Shaping a nanobody for an acidic, helical surface

How does a binder grip a surface crowded with negative charge? On this DUF86 domain-containing protein from Candidatus Muproteobacteria, the site mixes aspartates and glutamates with hydrophobic side chains. Covering those acids displaces water, a cost that new interactions must repay.

Target sequence: MYQPKTTEDYLELVDQAIFEVQDLVRCAEEEDDGIVEFAAQLPVYRELAEALQTLRAEVAAGTHKFGDKQDLPFMHLVRQWRSRIPFHVLLGALNTAHKEGF

Starting nanobody: QVQLAESGGGLVQAGGSLRLSCAASGRTDRISSMGWFRQAPGKERDFVAGITFKDGNTYYADSVKGRFTITRDNYKNTLYLQMDSLKPEDTAVYYCKGLVKDKKKGEFYDVWGQGTLVTVSS

Structure prediction before any mutation:
């Protein structure tokens, strides 16, 4: 599915993930109809956005270590909140490429 | 249920313009935002432009800012992408995406159109 071949490809996927999570944050913030589940999800989306921004900065600066055995920091959110993150496949792909390298 | 259908793709010369349309049908009252993505041959799918429905805020990828304009016609439930000053690098299949709320589950989910091909020749 997602198979980045270069650091540039990876950065494009990180940017896509940032857009997707920011869209969720904006839409969840705009909900005012009293649905408790959207309020509970908002902190998760904000944490994910922060983690992705950090990842982007490291990749863009050339300081990110690919081929690391450890999961990316946000993967605990992905596992816990998968049904509420429509683009979880993209996040999984970012983690796989992080761990396997190019 | 929400369905999306793109139209308006085609062949255009560099420097030319095209306007893409995305018609939304079904439970369109549940749409929170819509956007355009594109996938060039051999590339991953990229964000192009988006709009939130409640506040009407628009946002664009840096590569298209100043050249592309996203607009919405609420009466027709149609999203548009006006593409001006087209470059060969804009050649891609363009996809319409809707972020839809499931009020029963308290969840957001994506709906995608089938895509429309835009080819920009030099």

All structures and outcomes here come from computational predictions of the interface, not from measurements. Numbering is sequential along each chain, not an antibody scheme. Mutations are always in the nanobody, and the residues they contact belong to the target. Each candidate is compared with the parent, the best design so far.

Q: In CDR2, D55 sits near the like charge of target E30. In CDR3, K103 forms a salt bridge with D33 and rests against I35. What does D55→G/K103→Y do?

A: The candidate ranks about level, and the parent stays. G55 hydrogen-bonds to E30 through its backbone, while Y103 hydrogen-bonds to D33 and touches I35 and F38. Relieving the repulsion may offset losing the salt bridge.

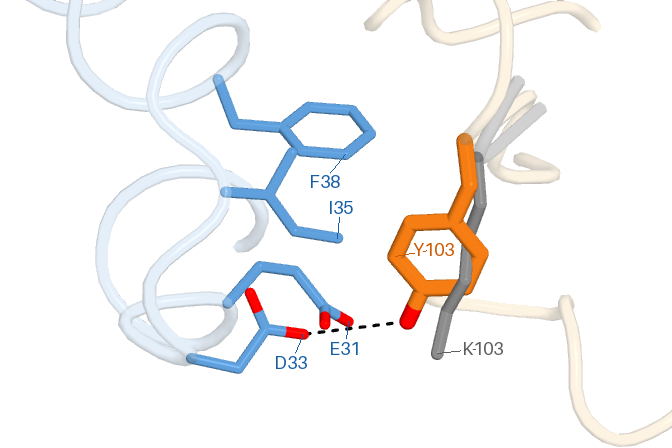
K103→Y near target D33, I35 and F38, with the old side chain gray, the new one orange and the target blue. Only one of the repeated predictions is pictured each time, with dashes for its possible hydrogen bonds; the description keeps to bonds found in a majority of the models.

Q: S33 in CDR1 hydrogen-bonds to target D23, and E107 in CDR3 pairs with R84. How does S33→F/E107→Y fare?

A: It ranks far lower, with no reliable binding arrangement, and is dropped. Phenylalanine cannot supply serine's hydrogen bond and tyrosine lacks glutamate's charge, so either loss could matter.

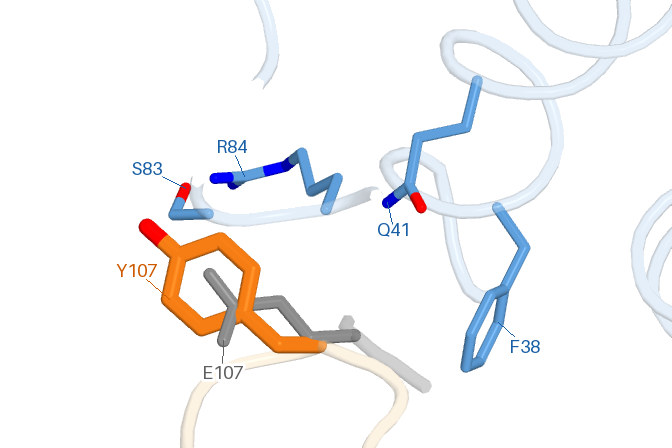
E107→Y overlaid on the parent's pose, near target Q41, S83 and R84.

Q: K54 in CDR2 touches target E30 and pairs with D32, K103 meets D33 and I35, and the backbone of G106 in CDR3 bonds to Q41. What about K54→N/K103→L/G106→F?

A: Predicted binding is essentially unchanged, so the parent remains. N54 still touches E30, L103 meets F38, and F106 keeps the Q41 bond while covering I35, E37 and F38. The added packing may compensate for the missing salt bridges.

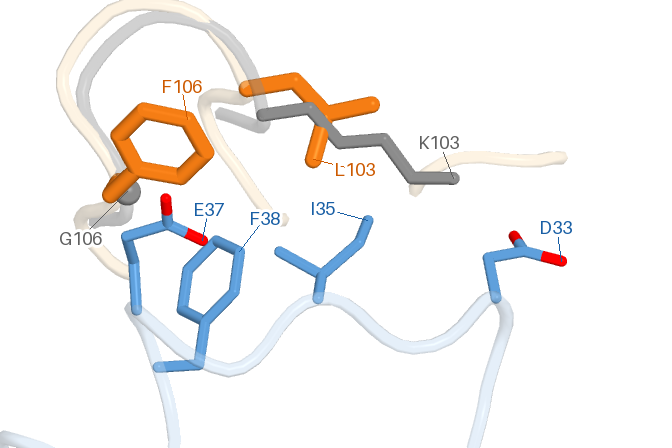
G106→F/K103→L beside target D33, I35, E37 and F38.

Q: In CDR3, L99 lies against target L24 and C27, while K101 pairs with E31 and touches F38. What follows from L99→F/K101→R?

A: This is computed to be strongly unfavorable and is discarded. R101 retains its partners and F99 additionally reaches D23, P86 and F87, but the binder's F108 loses target Y45. The larger side chains may crowd their neighbor out of place.

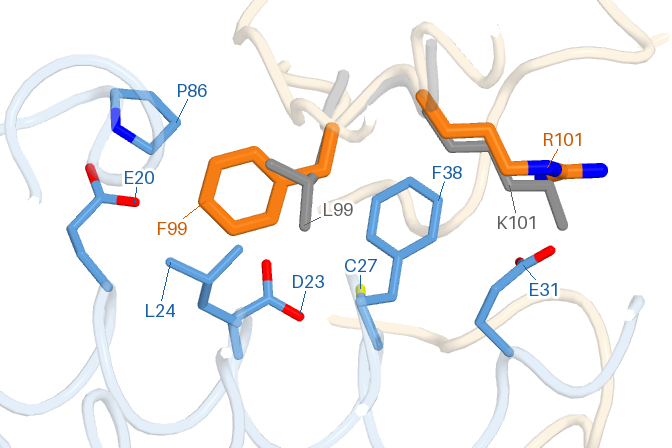
L99→F/K101→R among target D23, L24, C27, E31, F38 and P86.

Q: S33 bonds to target D23, whereas K105 in CDR3 only grazes E37 and R84. How does S33→E/K105→I compare?

A: By the model it is much less likely to bind, and it is set aside. No convincing complex emerges. A carboxylate facing D23 seems a likelier cause than changing the peripheral lysine.

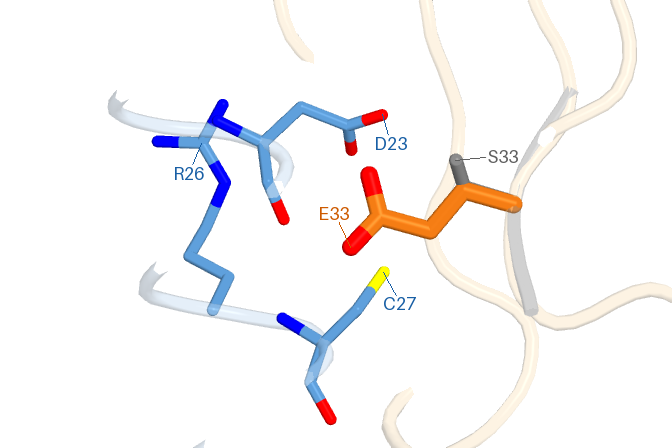
S33→E overlaid on the parent's pose, near target D23, R26 and C27.

Q: S32 in CDR1 touches target C27, E107 pairs with R84, and D110 in CDR3 brushes P86. What does S32→E/E107→D/D110→P do?

A: It ranks lower and is not kept. D107 preserves the salt bridge and P110 packs against P86, but E32 brings negative charge near target E31. That repulsion may contribute, as may lost contacts with D33, I35 and Y45, despite new salt bridges elsewhere.

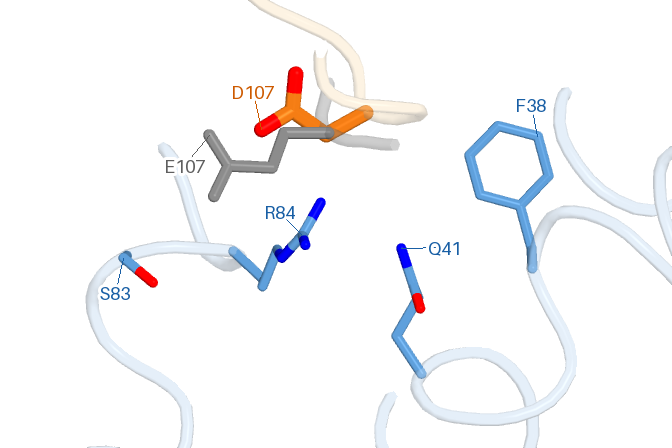
E107→D near target Q41, S83 and R84.

Q: Y59 in CDR2 rests on target F19 and R26, and E107 pairs with R84. What happens with Y59→D/E107→D?

A: The mutations are predicted to diminish binding sharply and are dropped. The model finds no dependable placement. Since D107 reached R84 in the previous candidate, suspicion falls on replacing the Y59 ring with a small acid.

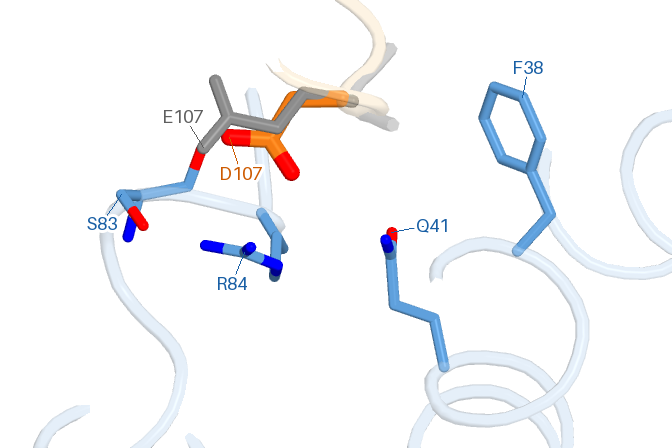
E107→D overlaid on the parent's pose, beside target S83 and R84.

Q: Y59 covers target F19 and R26. In CDR3, F108 nestles among L24, C27, A28, F38 and Y45, while Y109 skims P86. How does Y59→K/F108→V/Y109→F fare?

A: It is computed to be unfavorable, so the parent stands. K59 keeps only F19, and F109 remains marginal. V108 touches L24, F38 and P86 but loses C27, A28 and Y45, suggesting that valine is too short for this pocket.

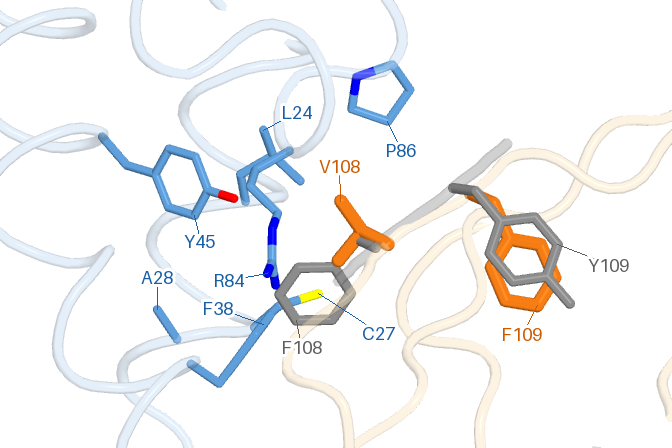
F108→V/Y109→F near target L24, C27, A28, F38, Y45 and P86.

Q: K54 contacts target E30 and D32, D55 sits near E30, and D110 is just within reach of P86. What about K54→L/D55→Y/D110→S?

A: The ranking hardly moves, and nothing carries forward. L54 and Y55 both lie against E30, while S110 stays peripheral. Losing an attraction and a repulsion together may roughly cancel.

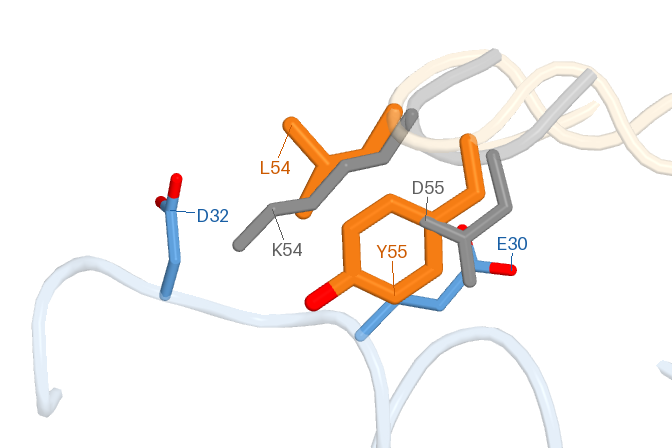
K54→L/D55→Y beside target E30 and D32.

Q: K97 in CDR3 pairs with target E20, E107 pairs with R84, and F108 fills the pocket between L24 and Y45. What does K97→L/E107→Q/F108→M do?

A: It ranks far lower and is rejected, with no trustworthy complex to inspect. Losing the salt bridges could explain this, though their effect cannot be separated from the pocket mutation.

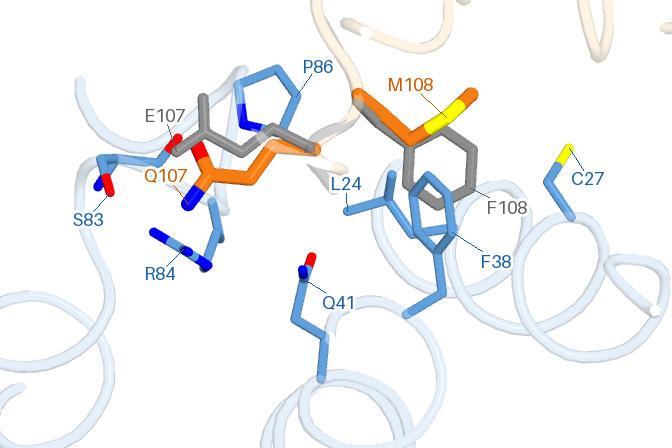
F108→M/E107→Q overlaid on the parent's pose, near target L24, F38 and R84.

Q: K97 pairs with target E20, and L99 touches L24 and C27. How does K97→Y/L99→F compare?

A: The model makes this candidate much less likely to bind, so it is dropped. Its placement is uncertain. These rings may be too bulky against the helix, and both F99 candidates have now fared badly.

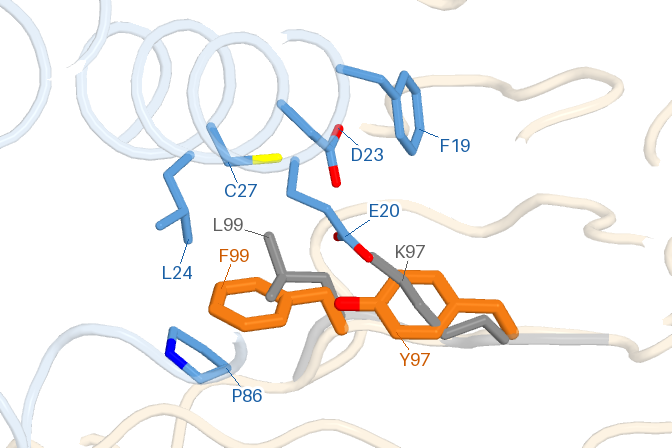
L99→F/K97→Y overlaid on the parent's pose, near target E20, D23, L24 and C27.

Q: S32 touches target C27, F108 occupies the pocket by L24 and F38, and D110 grazes P86. What follows from S32→A/F108→M/D110→M?

A: The set is predicted to boost binding and becomes the parent. A32 keeps C27, M108 contacts L24, C27, A28 and F38, and M110 covers P86 and F87. The binder's K101 also gains a hydrogen bond to the C27 backbone, although K103 loses D33 and I35. A nonpolar side chain plausibly suits P86 and F87 better than an acid, but no mutation earns sole credit.

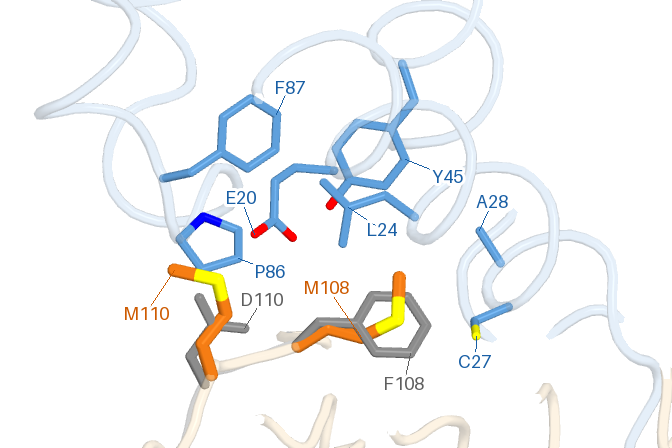
F108→M/D110→M among target L24, C27, A28, Y45, P86 and F87.

Q: In this parent, K105 brushes target R84, and the G106 backbone bonds to Q41 and R84. What does K105→R/G106→S do?

A: It ranks higher and becomes the parent. R105 is still marginal and S106 makes the same backbone bonds, so the contacts do not explain the gain. Serine might steady the loop.

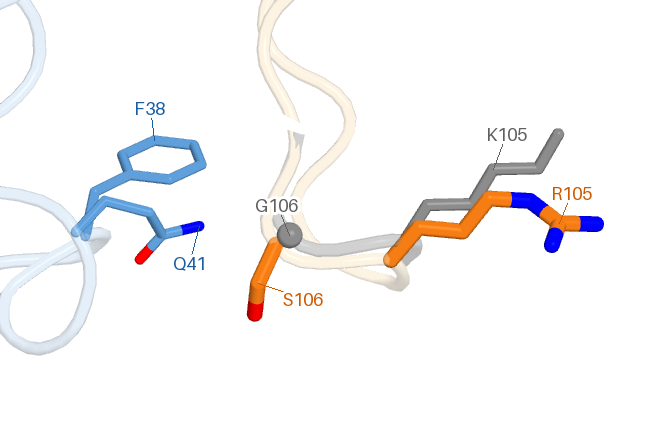
G106→S/K105→R near target F38 and Q41.

Q: In CDR3, D102 has only a glancing contact with target F38, as Y109 does with P86. How does D102→V/Y109→E fare?

A: It is computed to be unfavorable and is left behind. V102 has no consistent partner and E109 remains peripheral. The contacts offer little explanation, though these positions might support the loop's shape.

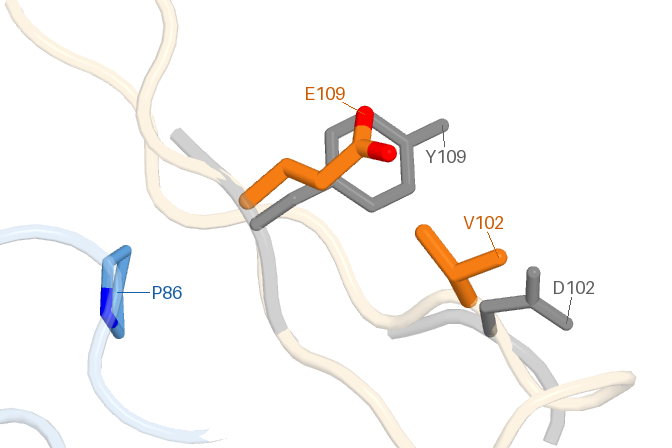
Y109→E/D102→V with target P86.

Q: K97 now pairs with target E20 and D23, while M110 covers P86 and F87. What about K97→H/M110→I?

A: By the model this candidate is more likely to bind, and it becomes the parent. H97 hydrogen-bonds to E20 and packs against it, and I110 keeps P86 and F87. In the framework, K43 gains a salt bridge to target E8, and E44 trades Y2 and Q3 for E12. A polar partner for E20 apparently suffices, although either mutation could drive the gain.

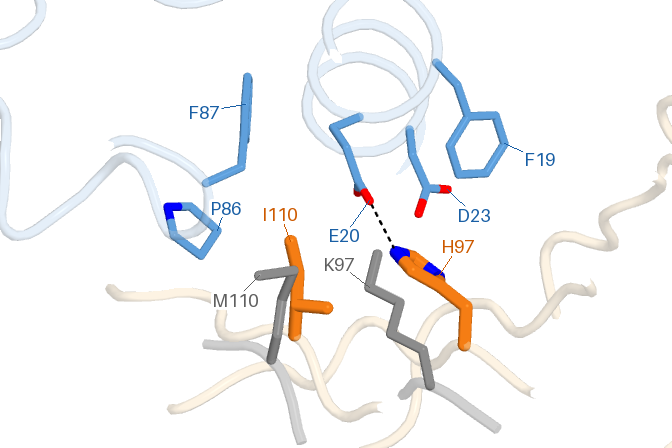
K97→H/M110→I near target E20, D23, P86 and F87.

Q: Y59 rests on target R26, the S106 backbone bonds to Q41 and R84, and I110 covers P86 and F87. What happens with Y59→N/S106→P/I110→L?

A: It ranks far lower, yields no credible complex and is discarded. Proline lacks a backbone NH and could disrupt the bonding at position 106. Losing the Y59 ring is another possible cause.

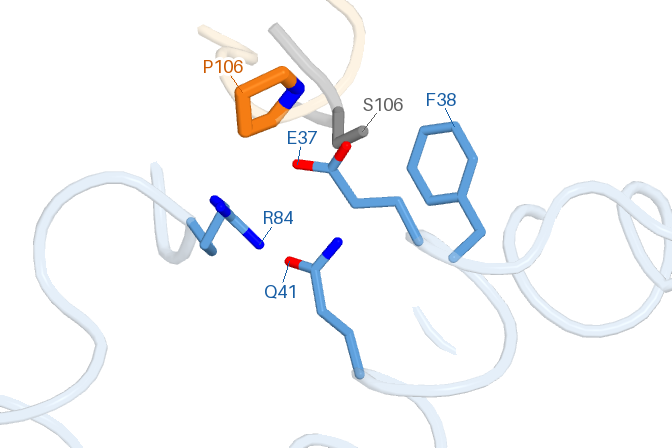
S106→P near target E37, F38, Q41 and R84.

Q: K101 now pairs with target E30 and E37, bonds to the C27 backbone and touches F38. S106 bonds to Q41 and R84. What does K101→L/S106→W do?

A: It is predicted to diminish binding, so the parent stays. L101 retains only F38. W106 contacts E37 and R84 but loses Q41, and the binder's K103 loses its salt bridges. Tryptophan's added contacts probably cannot repay these polar losses.

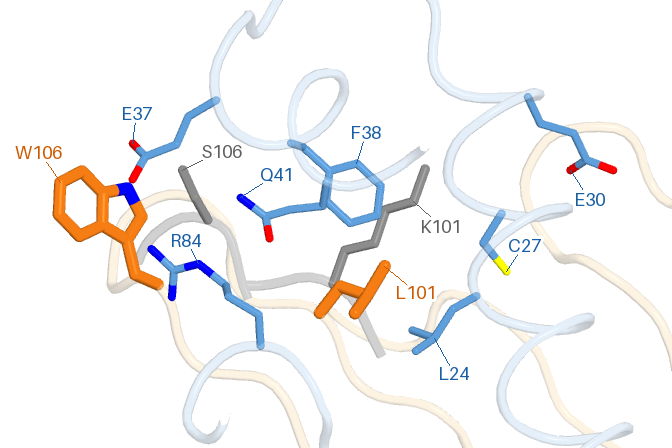
K101→L/S106→W among target C27, E30, E37, F38, Q41 and R84.

Q: K54 touches target E30 and bonds to the E31 backbone, while M108 contacts L24, A28, F38 and Y45. How does K54→H/M108→L compare?

A: It is computed to be highly unfavorable and is dropped. No clear binding mode appears. Earlier parents tolerated replacing K54, so branched leucine may fit the pocket poorly, though histidine is not ruled out.

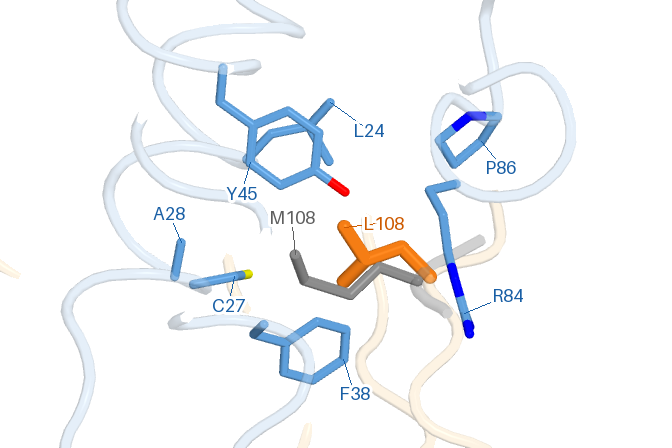
M108→L among target L24, A28, F38 and Y45.

Q: S33 bonds to target D23, and K101 contacts C27, E30, E37 and F38. What follows from S33→D/K101→R?

A: It ranks far lower, without a reliable docking position, and is not kept. An acid facing target D23 should be repelled. However, R101 also appeared in an earlier poor candidate, so both remain suspect.

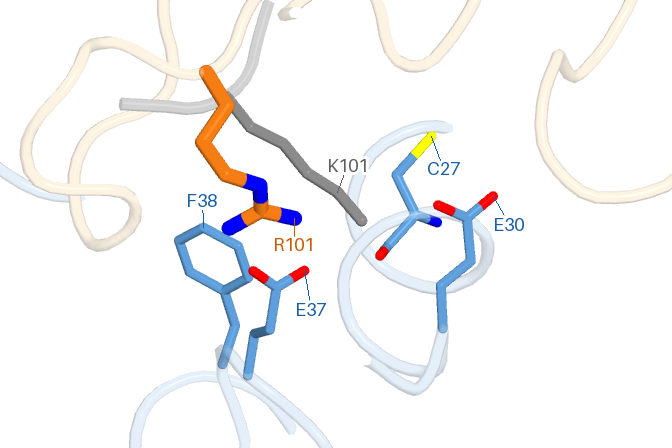
K101→R overlaid on the parent's pose, near target C27, E30, E37 and F38.

The best design carries S32→A/K97→H/K105→R/G106→S/F108→M/D110→I. It ranks far above the start, with a confidently predicted interface.

Final nanobody: QVQLAESGGGLVQAGGSLRLSCAASGRTDRIASMGWFRQAPGKERDFVAGITFKDGNTYYADSVKGRFTITRDNYKNTLYLQMDSLKPEDTAVYYCHGLVKDKKRSEMYIVWGQGTLVTVSS

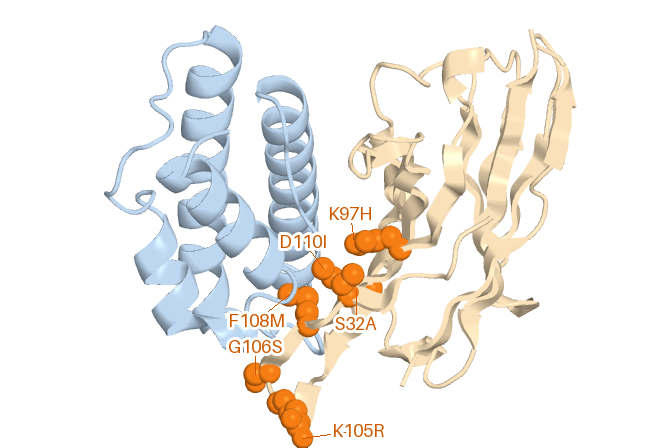
The final complex, with the target pale blue, the nanobody pale orange and side chains that differ from the start as orange spheres.

What does this target want? Because the mutations come in groups, each preference is an inference. The predictions favor a hydrophobic CDR3 core: leucine at binder position 99 against target L24 and C27, methionine or phenylalanine at 108 by F38 and Y45, and isoleucine or methionine at 110 over P86 and F87.

Around that core, they favor matched polar partners: serine at 33 for target D23, histidine or lysine at 97 for E20, lysine at 101 for E30 and E37, and glutamate at 107 for R84. Position 106 needs a backbone free to hydrogen-bond, and tyrosine at 59 suits R26. Positions 54, 55 and 103 appear more forgiving.

The predictions disfavor acids at binder positions 32 and 33, extra bulk at 33 and 99, branched side chains at 108, proline at 106, and replacing Y59 or K101.